A lone histidine stands out in this site on the gammaproteobacterial 5-carboxymethyl-2-hydroxymuconate isomerase, a surface made mostly of loops and rich in acidic side chains. A 63-residue minibinder meets it with two helices. Structures and outcomes alike are computed, so each verdict rests on a prediction rather than an assay.

Target sequence: MPHLTIQVTPNVSIAHEESFLKVLNKVLWDSGHFGKATDIKARIIPVETFLVGVEDDEQANGFVYAHLKIMSGRDILIRNQLAEQLVATIEQTLGAEQSGRASLQVCVEVEEISAVYHKKMLNS

Starting binder: SEVERLFREARILESRKAELERAIKASGGDPALEAELKATLDERYDVWMRYLRAKRRARRAAQ

Modelled complex:
């Protein structure tokens, strides 16, 4: 089931976007909370229209917002652990590339999926 | 306008980045292509920052 959505502002540099997603999916898989690796589905969504704060800012602050949706019934401690691991991994992976550049907020939310969720396999 | 021109330049660099990433994957990590990707990422950042600053100037001028 898990869906990972990464929203990024244009002033964030991510080299090898598939490798970045692979690192994040590996962290999730290695957590031991998911039964099938191919259920972990990740994507990057570039954000064209954005504003950080209430004023136009010459520094043009940016953000990365990672939203992980998981099956319900996970304990809050597990959800927090996943969020902490994602924040740390994103910071570690992107930190060197952001040196001397605009400020970047790394934000992670872990949410339980809706009570109604359907998945079907095609060509399996 | 400057805003429109910078946006188009930024979009061109986005396409070049994606093309380079595909080529690097196909080549198994060619160092010359990696160097070109790094240069493209630096230019991409510069153009996006100039675009964002130009957009701010245009908004203030309209106020």
């Amino acid at each position: 089931m898990p869906h990972l959505t990464i929203q990024v502002t244009p002033n964030v540099s991510i080299a090898h976007e598939e490798s970045f997603l692979k690192v994040l999916n590996k962290v999730l898989w290695d957590s031991g909370h998911f039964g099938k690796a191919t259920d972990i589905k990740a994507r990057i969504i570039p954000v064209e229209t954005f504003l950080v704060g209430v004023e136009d800012d010459e520094q043009a602050n940016g953000f990365v917002y990672a939203h992980l949706k998981i099956m319900s019934g996970r304990d809050i401690l597990i959800r927090n652990q996943l969020a902490e691991q994602l924040v740390a991994t994103i910071e570690q992976t992107l930190g060197a590339e952001q040196s001397g550049r605009a400020s970047l907020q790394v934000c992670v939310e872990v949410e339980e999926i809706s009570a109604v969720y359907h998945k079907k396999m095609l060509n399996s | 306008s400057e805003v429109e021109r910078l946006f188009r330049e930024a979009r061109i660099l986005e396409s070049r980045k994606a093309e380079l990433e595909r080529a690097i994957k196909a080549s198994g990590g060619d160092p010359a292509l990696e160097a070109e990707l790094k240069a493209t990422l630096d230019e991409r950042y510069d153009v996006w920052m100039r675009y964002l600053r130009a957009k701010r100037r245009a908004r203030r001028a309209a106020q």

Binder helix 1 runs past target I14 to E18, including the histidine, H16, and also touches target E48. Helix 2 spans target P10 to H16, F50, D56 to A60, R101 and A102. Each mutant is made from and compared with the template, the best design so far. Residues belong to the binder unless marked as the target's.

M49Q leaves predicted affinity about the same. The helix 2 methionine rests against target A60 and A102, whereas glutamine hydrogen-bonds to target N11 and the backbone of target Q59 and A60. F7 also loses touch with target E48. The polar gains seem to offset the lost packing, and M49 stays.

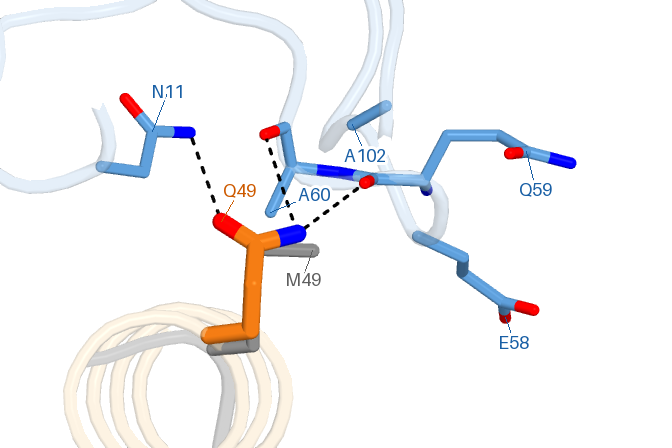
M49Q near target N11, Q59, A60 and A102, with the old side chain gray, the new one orange and target residues blue. The close-ups each come from a single predicted structure, whose polar contacts are dashed; some don't hold up in repeat predictions, and the text doesn't count them.

E21Q+I24L is expected to have little effect on affinity. On helix 1, Q21 bonds to the backbone of target A15 instead of H16, and L24 only grazes the histidine that I24 lay against. L37 shifts from target H16 to A15, and K17 and R53 lose backbone hydrogen bonds. This area appears to tolerate rearrangement, but neither edit is kept.

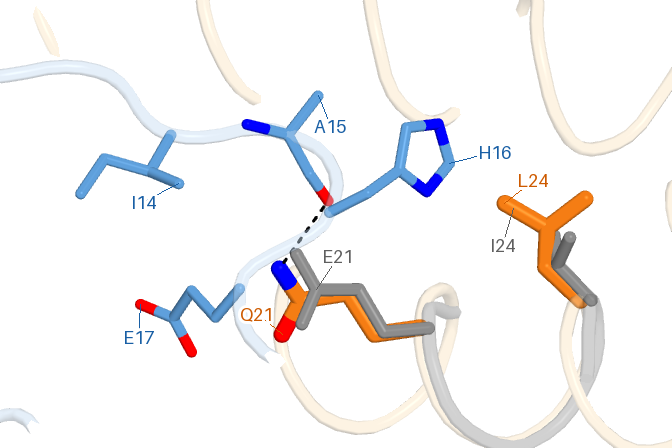
E21Q+I24L beside target I14, A15, H16 and E17.

Y45D is predicted to destabilize the complex severely. The tyrosine, midway along helix 2, lies against target N11 and R101 and hydrogen-bonds to the backbone of target A102. The mutant cannot be placed reliably. Aspartate might seem a good partner for the nearby arginine, but it probably lacks the reach and surface to replace the ring.

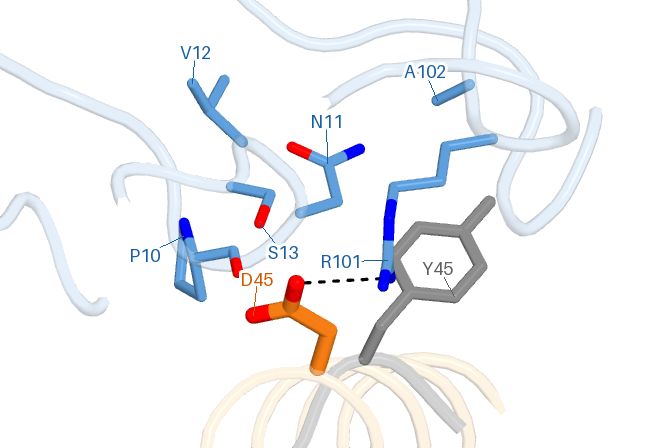
Y45D among target N11, R101 and A102.

With K25R, predicted affinity is essentially unchanged. Either side chain forms a salt bridge from helix 1 to target E18, so the two positive groups look interchangeable here. The template keeps its lysine.

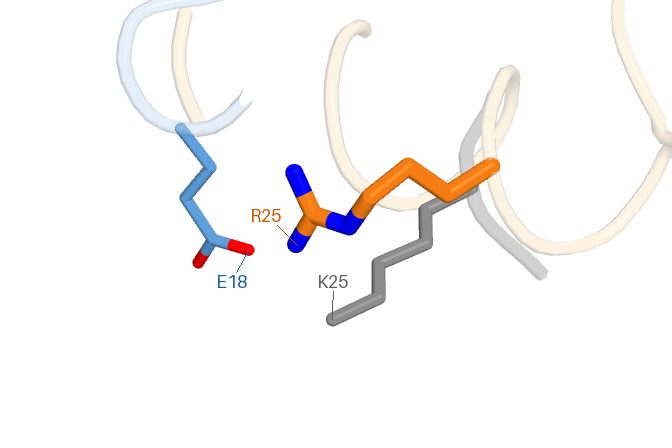
K25R opposite target E18.

For Y45Q, predicted affinity is far lower, and no dependable binding geometry emerges. Glutamine is neutral and can donate hydrogen bonds, so aspartate's charge is unlikely to be the whole problem at this position. Both edits remove a ring that covers target N11 and R101 while holding a hydroxyl at the target backbone. Y45 stays.

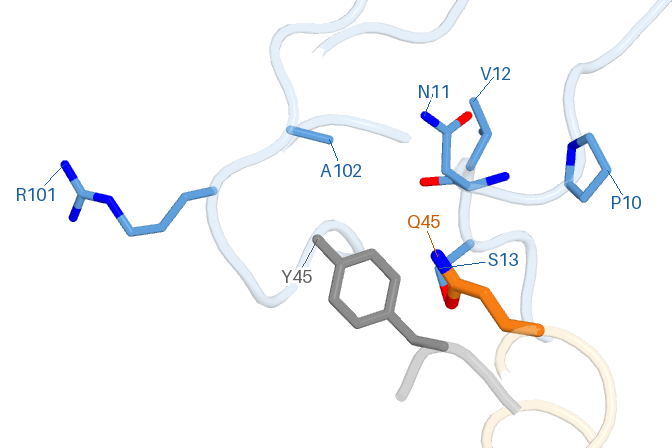
Y45Q with target N11, R101 and A102.

R44M is expected to reduce affinity. From helix 2, arginine hydrogen-bonds to the backbone of target P10 and V12. Methionine is long but has no donor for backbone carbonyls, and it finds no lasting contact, which plausibly explains the drop. E21 also stops leaning on target H16.

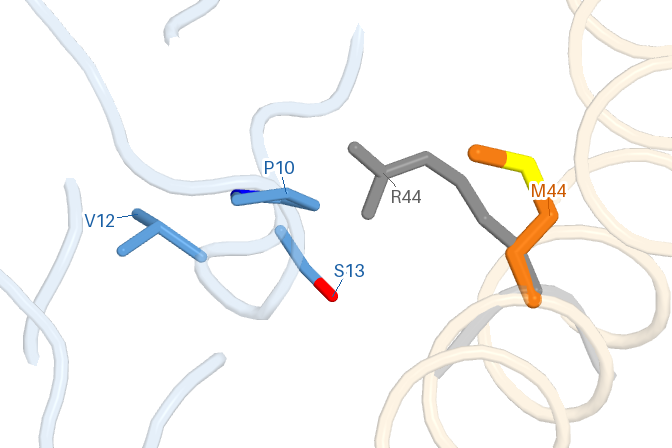
R44M facing target P10, V12 and S13.

R44Q also lowers predicted affinity, so R44 remains. Although polar, glutamine does not take over the bonds to target P10 and V12, suggesting that they need arginine's reach and multiple donors. Elsewhere, E14 comes close to the like-charged target E17, and the links from K25 to target E18 and from R53 to target E58 disappear.

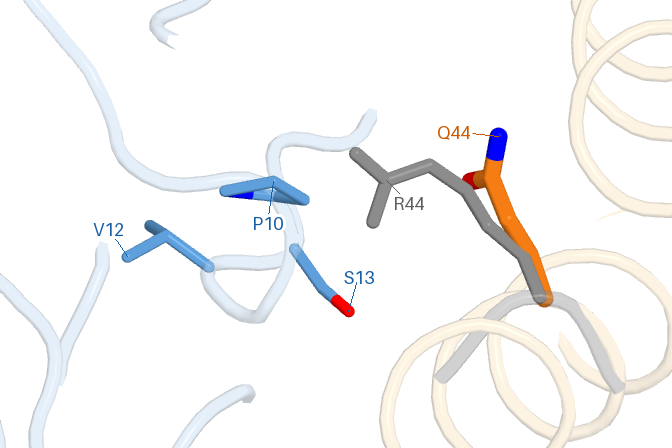
R44Q beside target P10, V12 and S13.

R11F+L41V is predicted to destabilize the complex and is dropped. Neither residue at position 11 on helix 1 engages the target steadily, and V41 on helix 2 touches target A15 as leucine did. K17 and L37 gain contact with that alanine, while E21 loses its packing against target H16 and R53 its backbone bond. These shifts do not clearly explain the loss or assign it to one edit.

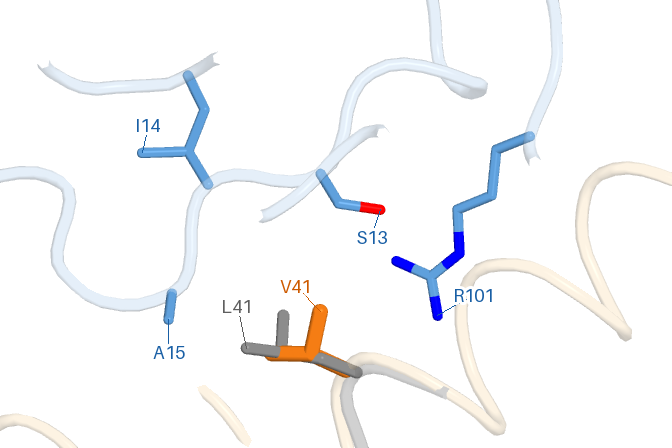
L41V near target S13, I14, A15 and R101.

D42R+L52R is expected to reduce affinity greatly. In the template, D42 pairs with target R101, and L52 nestles among target N11, F50 and A60. The mutant's placement is uncertain. Repulsion from the target arginine and a charge in a largely nonpolar patch are both plausible causes, and neither helix 2 edit is retained.

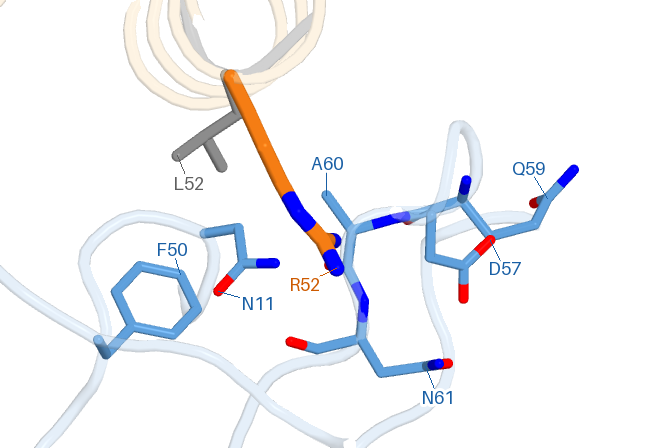
L52R laid onto the template's pose, near target N11, F50 and A60.

K38Y is expected to enhance affinity. The helix 2 lysine has no stable partner, whereas tyrosine lies over target A15 and hydrogen-bonds to target E97. Bringing an idle position into the interface apparently outweighs the loss of the R53 bond to the backbone of target E58. This mutant becomes the template.

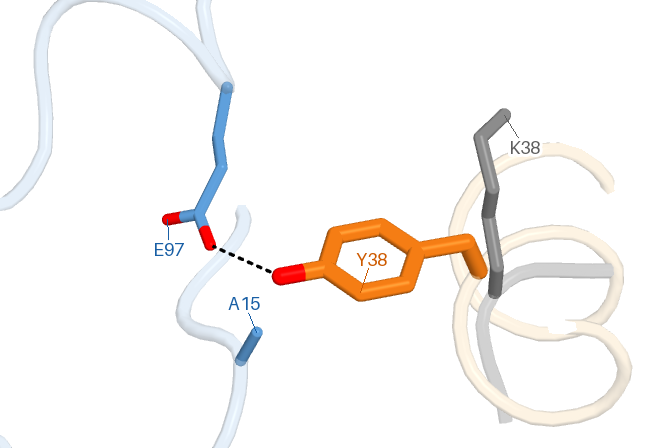
K38Y with target A15 and E97.

With K17L+L52Y, predicted affinity is much lower, and the template stands. K17 normally bonds to the backbone of target I14 and forms a salt bridge with target E17, neither of which a leucine side chain can do. Tyrosine may also be too bulky for the place L52 fills by target F50 and A60. The modelled complex is unreliable, and the two effects cannot be separated.

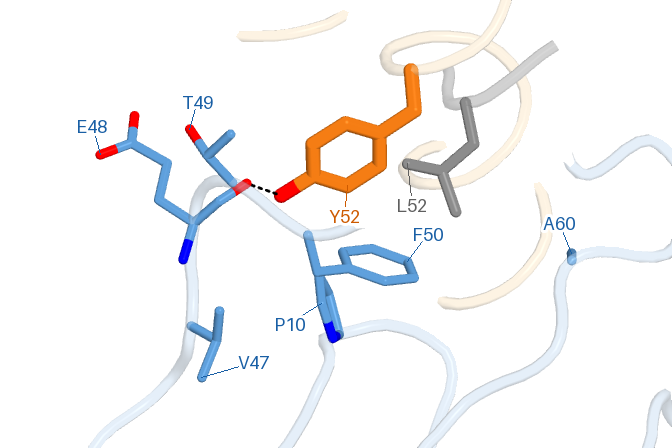
L52Y near target P10, F50 and A60.

K17D+E21D+R59G is predicted to destabilize the complex strongly, leaving no well-defined arrangement. The edits remove the positive partners of target E17 and D56 and shorten the side chain that bonds to the backbone of target H16 and E17. D17 may repel the acidic surface, and glycine may loosen helix 2, though no single cause is isolated. None is carried forward.

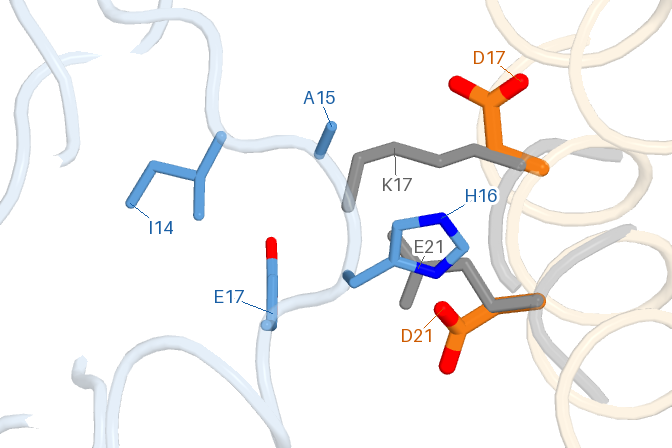
K17D+E21D laid onto the template's pose, beside target I14 to E17.

Y38V+R44V gives far lower predicted affinity and is discarded. The mutant has no trustworthy docked position. Valine is probably too short to replace either Y38 at target A15 and E97 or R44 at the backbone of target P10 and V12, and its branching suits helices poorly. The result fits the earlier single edits at both positions.

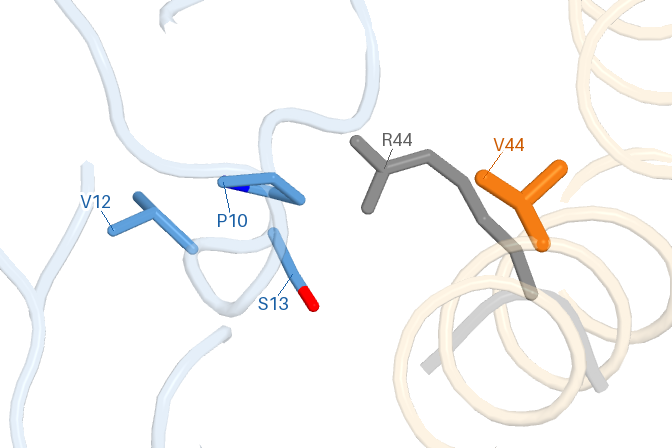
R44V opposite target P10, V12 and S13.

For R11K+E21V, predicted affinity is higher. K11 forms a salt bridge with target E48 that arginine did not sustain. V21 gives up glutamate's bonds to the backbone of target H16 and E17 and only brushes target A15, while K17 and L37 settle against that alanine. The new ion pair may help, as may removing a negative charge near target E17 and E18. Both edits enter the template.

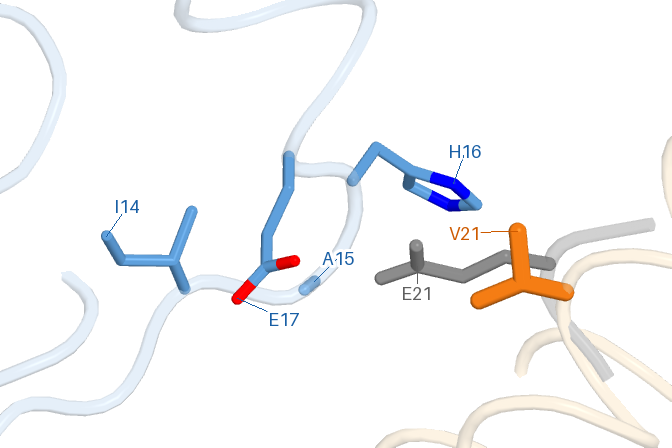
E21V alongside target I14, A15, H16 and E17.

K11Y+E34I is expected to reduce affinity sharply and is not kept. It takes away the charge that pairs with target E48 and the helix 2 carboxylate that hydrogen-bonds to target H16, and the binder's position becomes uncertain. Earlier templates manage without that salt bridge, so the loss of E34 or the bulk of Y11 may matter more.

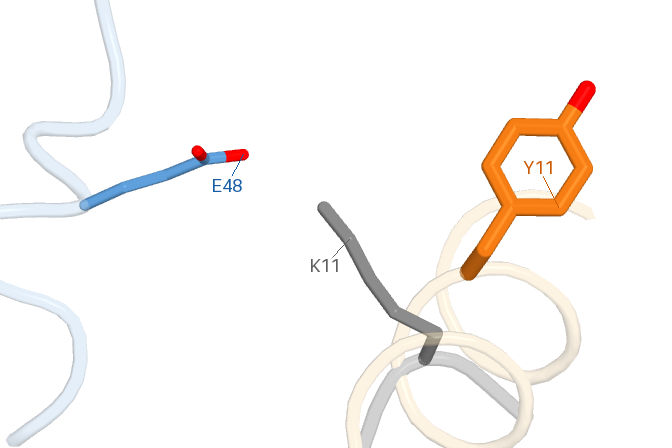
K11Y next to target E48.

R50E makes no appreciable difference to predicted affinity. Neither side chain at this helix 2 position holds on to the target, which probably explains why even a charge reversal is tolerated. R50 stays.

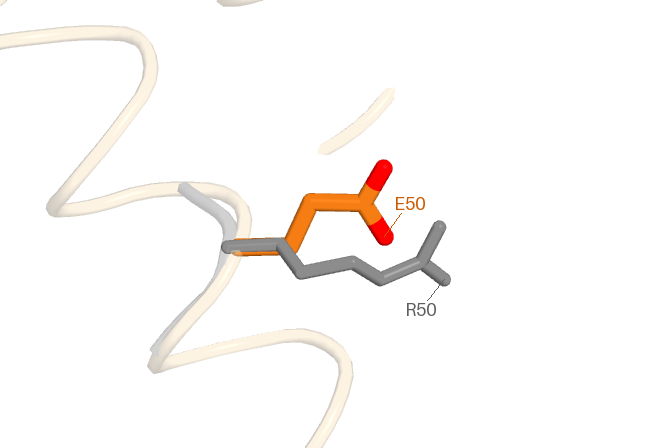
R50E, with no target residue close enough to be drawn.

E36Q likewise leaves predicted affinity level. This helix 2 position lacks a steady partner before and after. A new bond from R56 to the backbone of target D57 brings no evident benefit, and the template is unchanged.

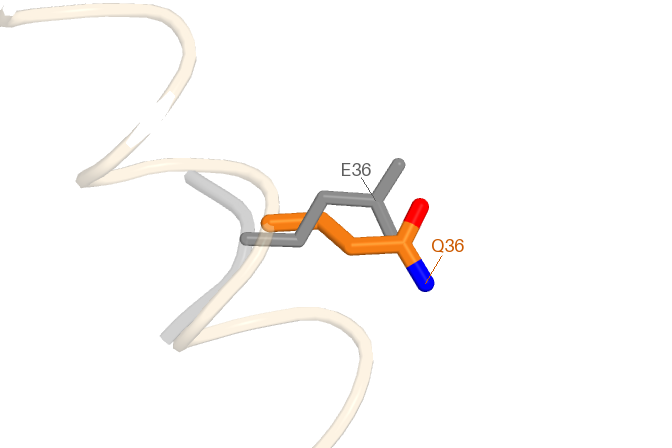
E36Q, with no target residue within drawing range.

F7Y+I24S+D46E is predicted to stabilize the complex. On helix 1, Y7 keeps the ring contact with target E48 and adds a hydrogen bond to it, and W48 now touches the same glutamate. S24 largely withdraws from target H16, L37 leaves target A15, and position 46 remains unengaged. The added hydroxyl is a plausible source of the gain, but it is not tested alone. All three edits join the template.

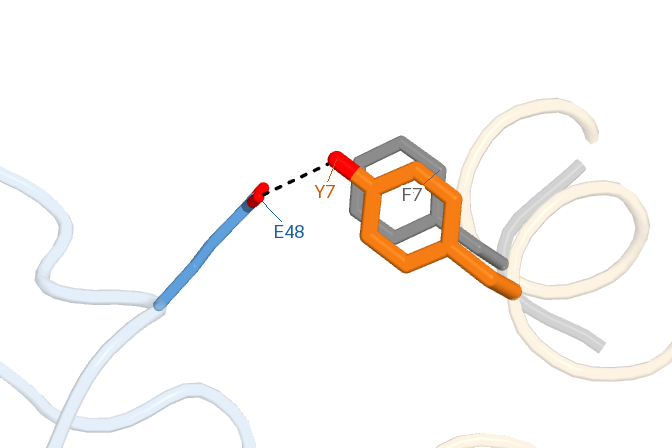
F7Y beside target E48.

R60K is expected to leave affinity about where it is. Near the end of helix 2, arginine rests against target D56, while lysine scarcely reaches it. That contact seems to contribute little, and R60 is retained.

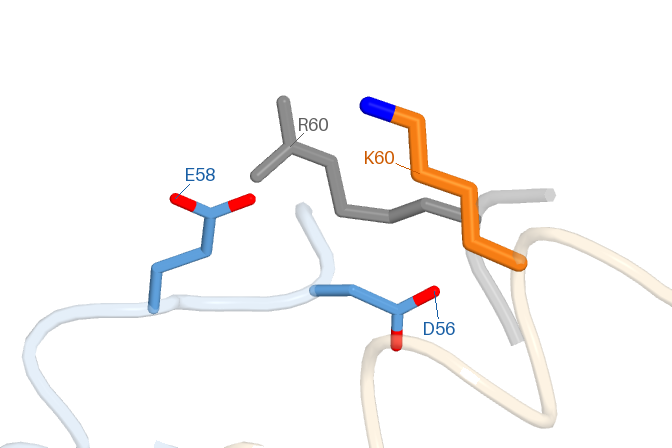
R60K near target D56 and E58.

The best design overall carries F7Y+R11K+E21V+I24S+K38Y+D46E. Its interface is modelled with confidence, and its predicted affinity is far higher than that of the starting binder.

Final binder: SEVERLYREAKILESRKAELVRASKASGGDPALEAELYATLDERYEVWMRYLRAKRRARRAAQ

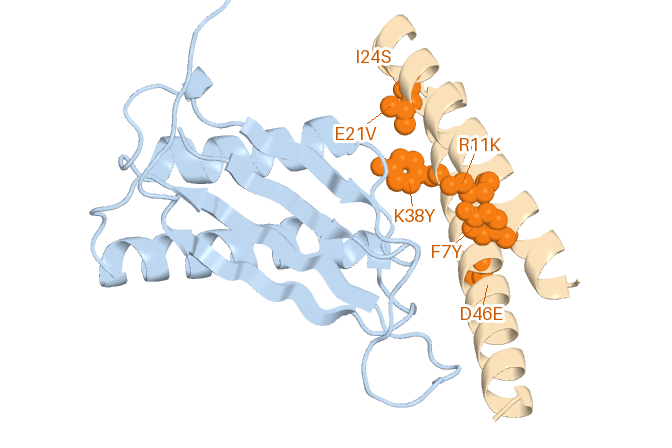
The final complex, with the target pale blue, the binder pale orange and side chains that differ from the start as orange spheres.

The predictions favor a binder whose helix 2 reaches the backbone of the target's loops with long side chains. The clearest cases are arginine at 44, bonding to target P10 and V12, and tyrosine at 45, covering target N11 and R101 and bonding to target A102. Tyrosine at 38 also helps on its own. Its contact with target A15 persists in the final design, although its bond to target E97 does not.

Around this core, the favored designs answer the target's acids with positive side chains: K11 for target E48, K17 for target E17, lysine or arginine at 25 for target E18, and R59 for target D56. They also place Y7 at target E48, E34 at target H16, D42 at target R101, and leucine at 52 against target F50 and A60. These preferences are less certain, since they rest mostly on combined edits.

Positions 21, 24, 36, 46, 49, 50 and 60 accept at least some change. The predictions argue against trading R44 or Y45 for smaller side chains and, more tentatively, against charge or extra bulk at 52, aromatic rings at 11, and removing or reversing the charges at 17, 34 and 42.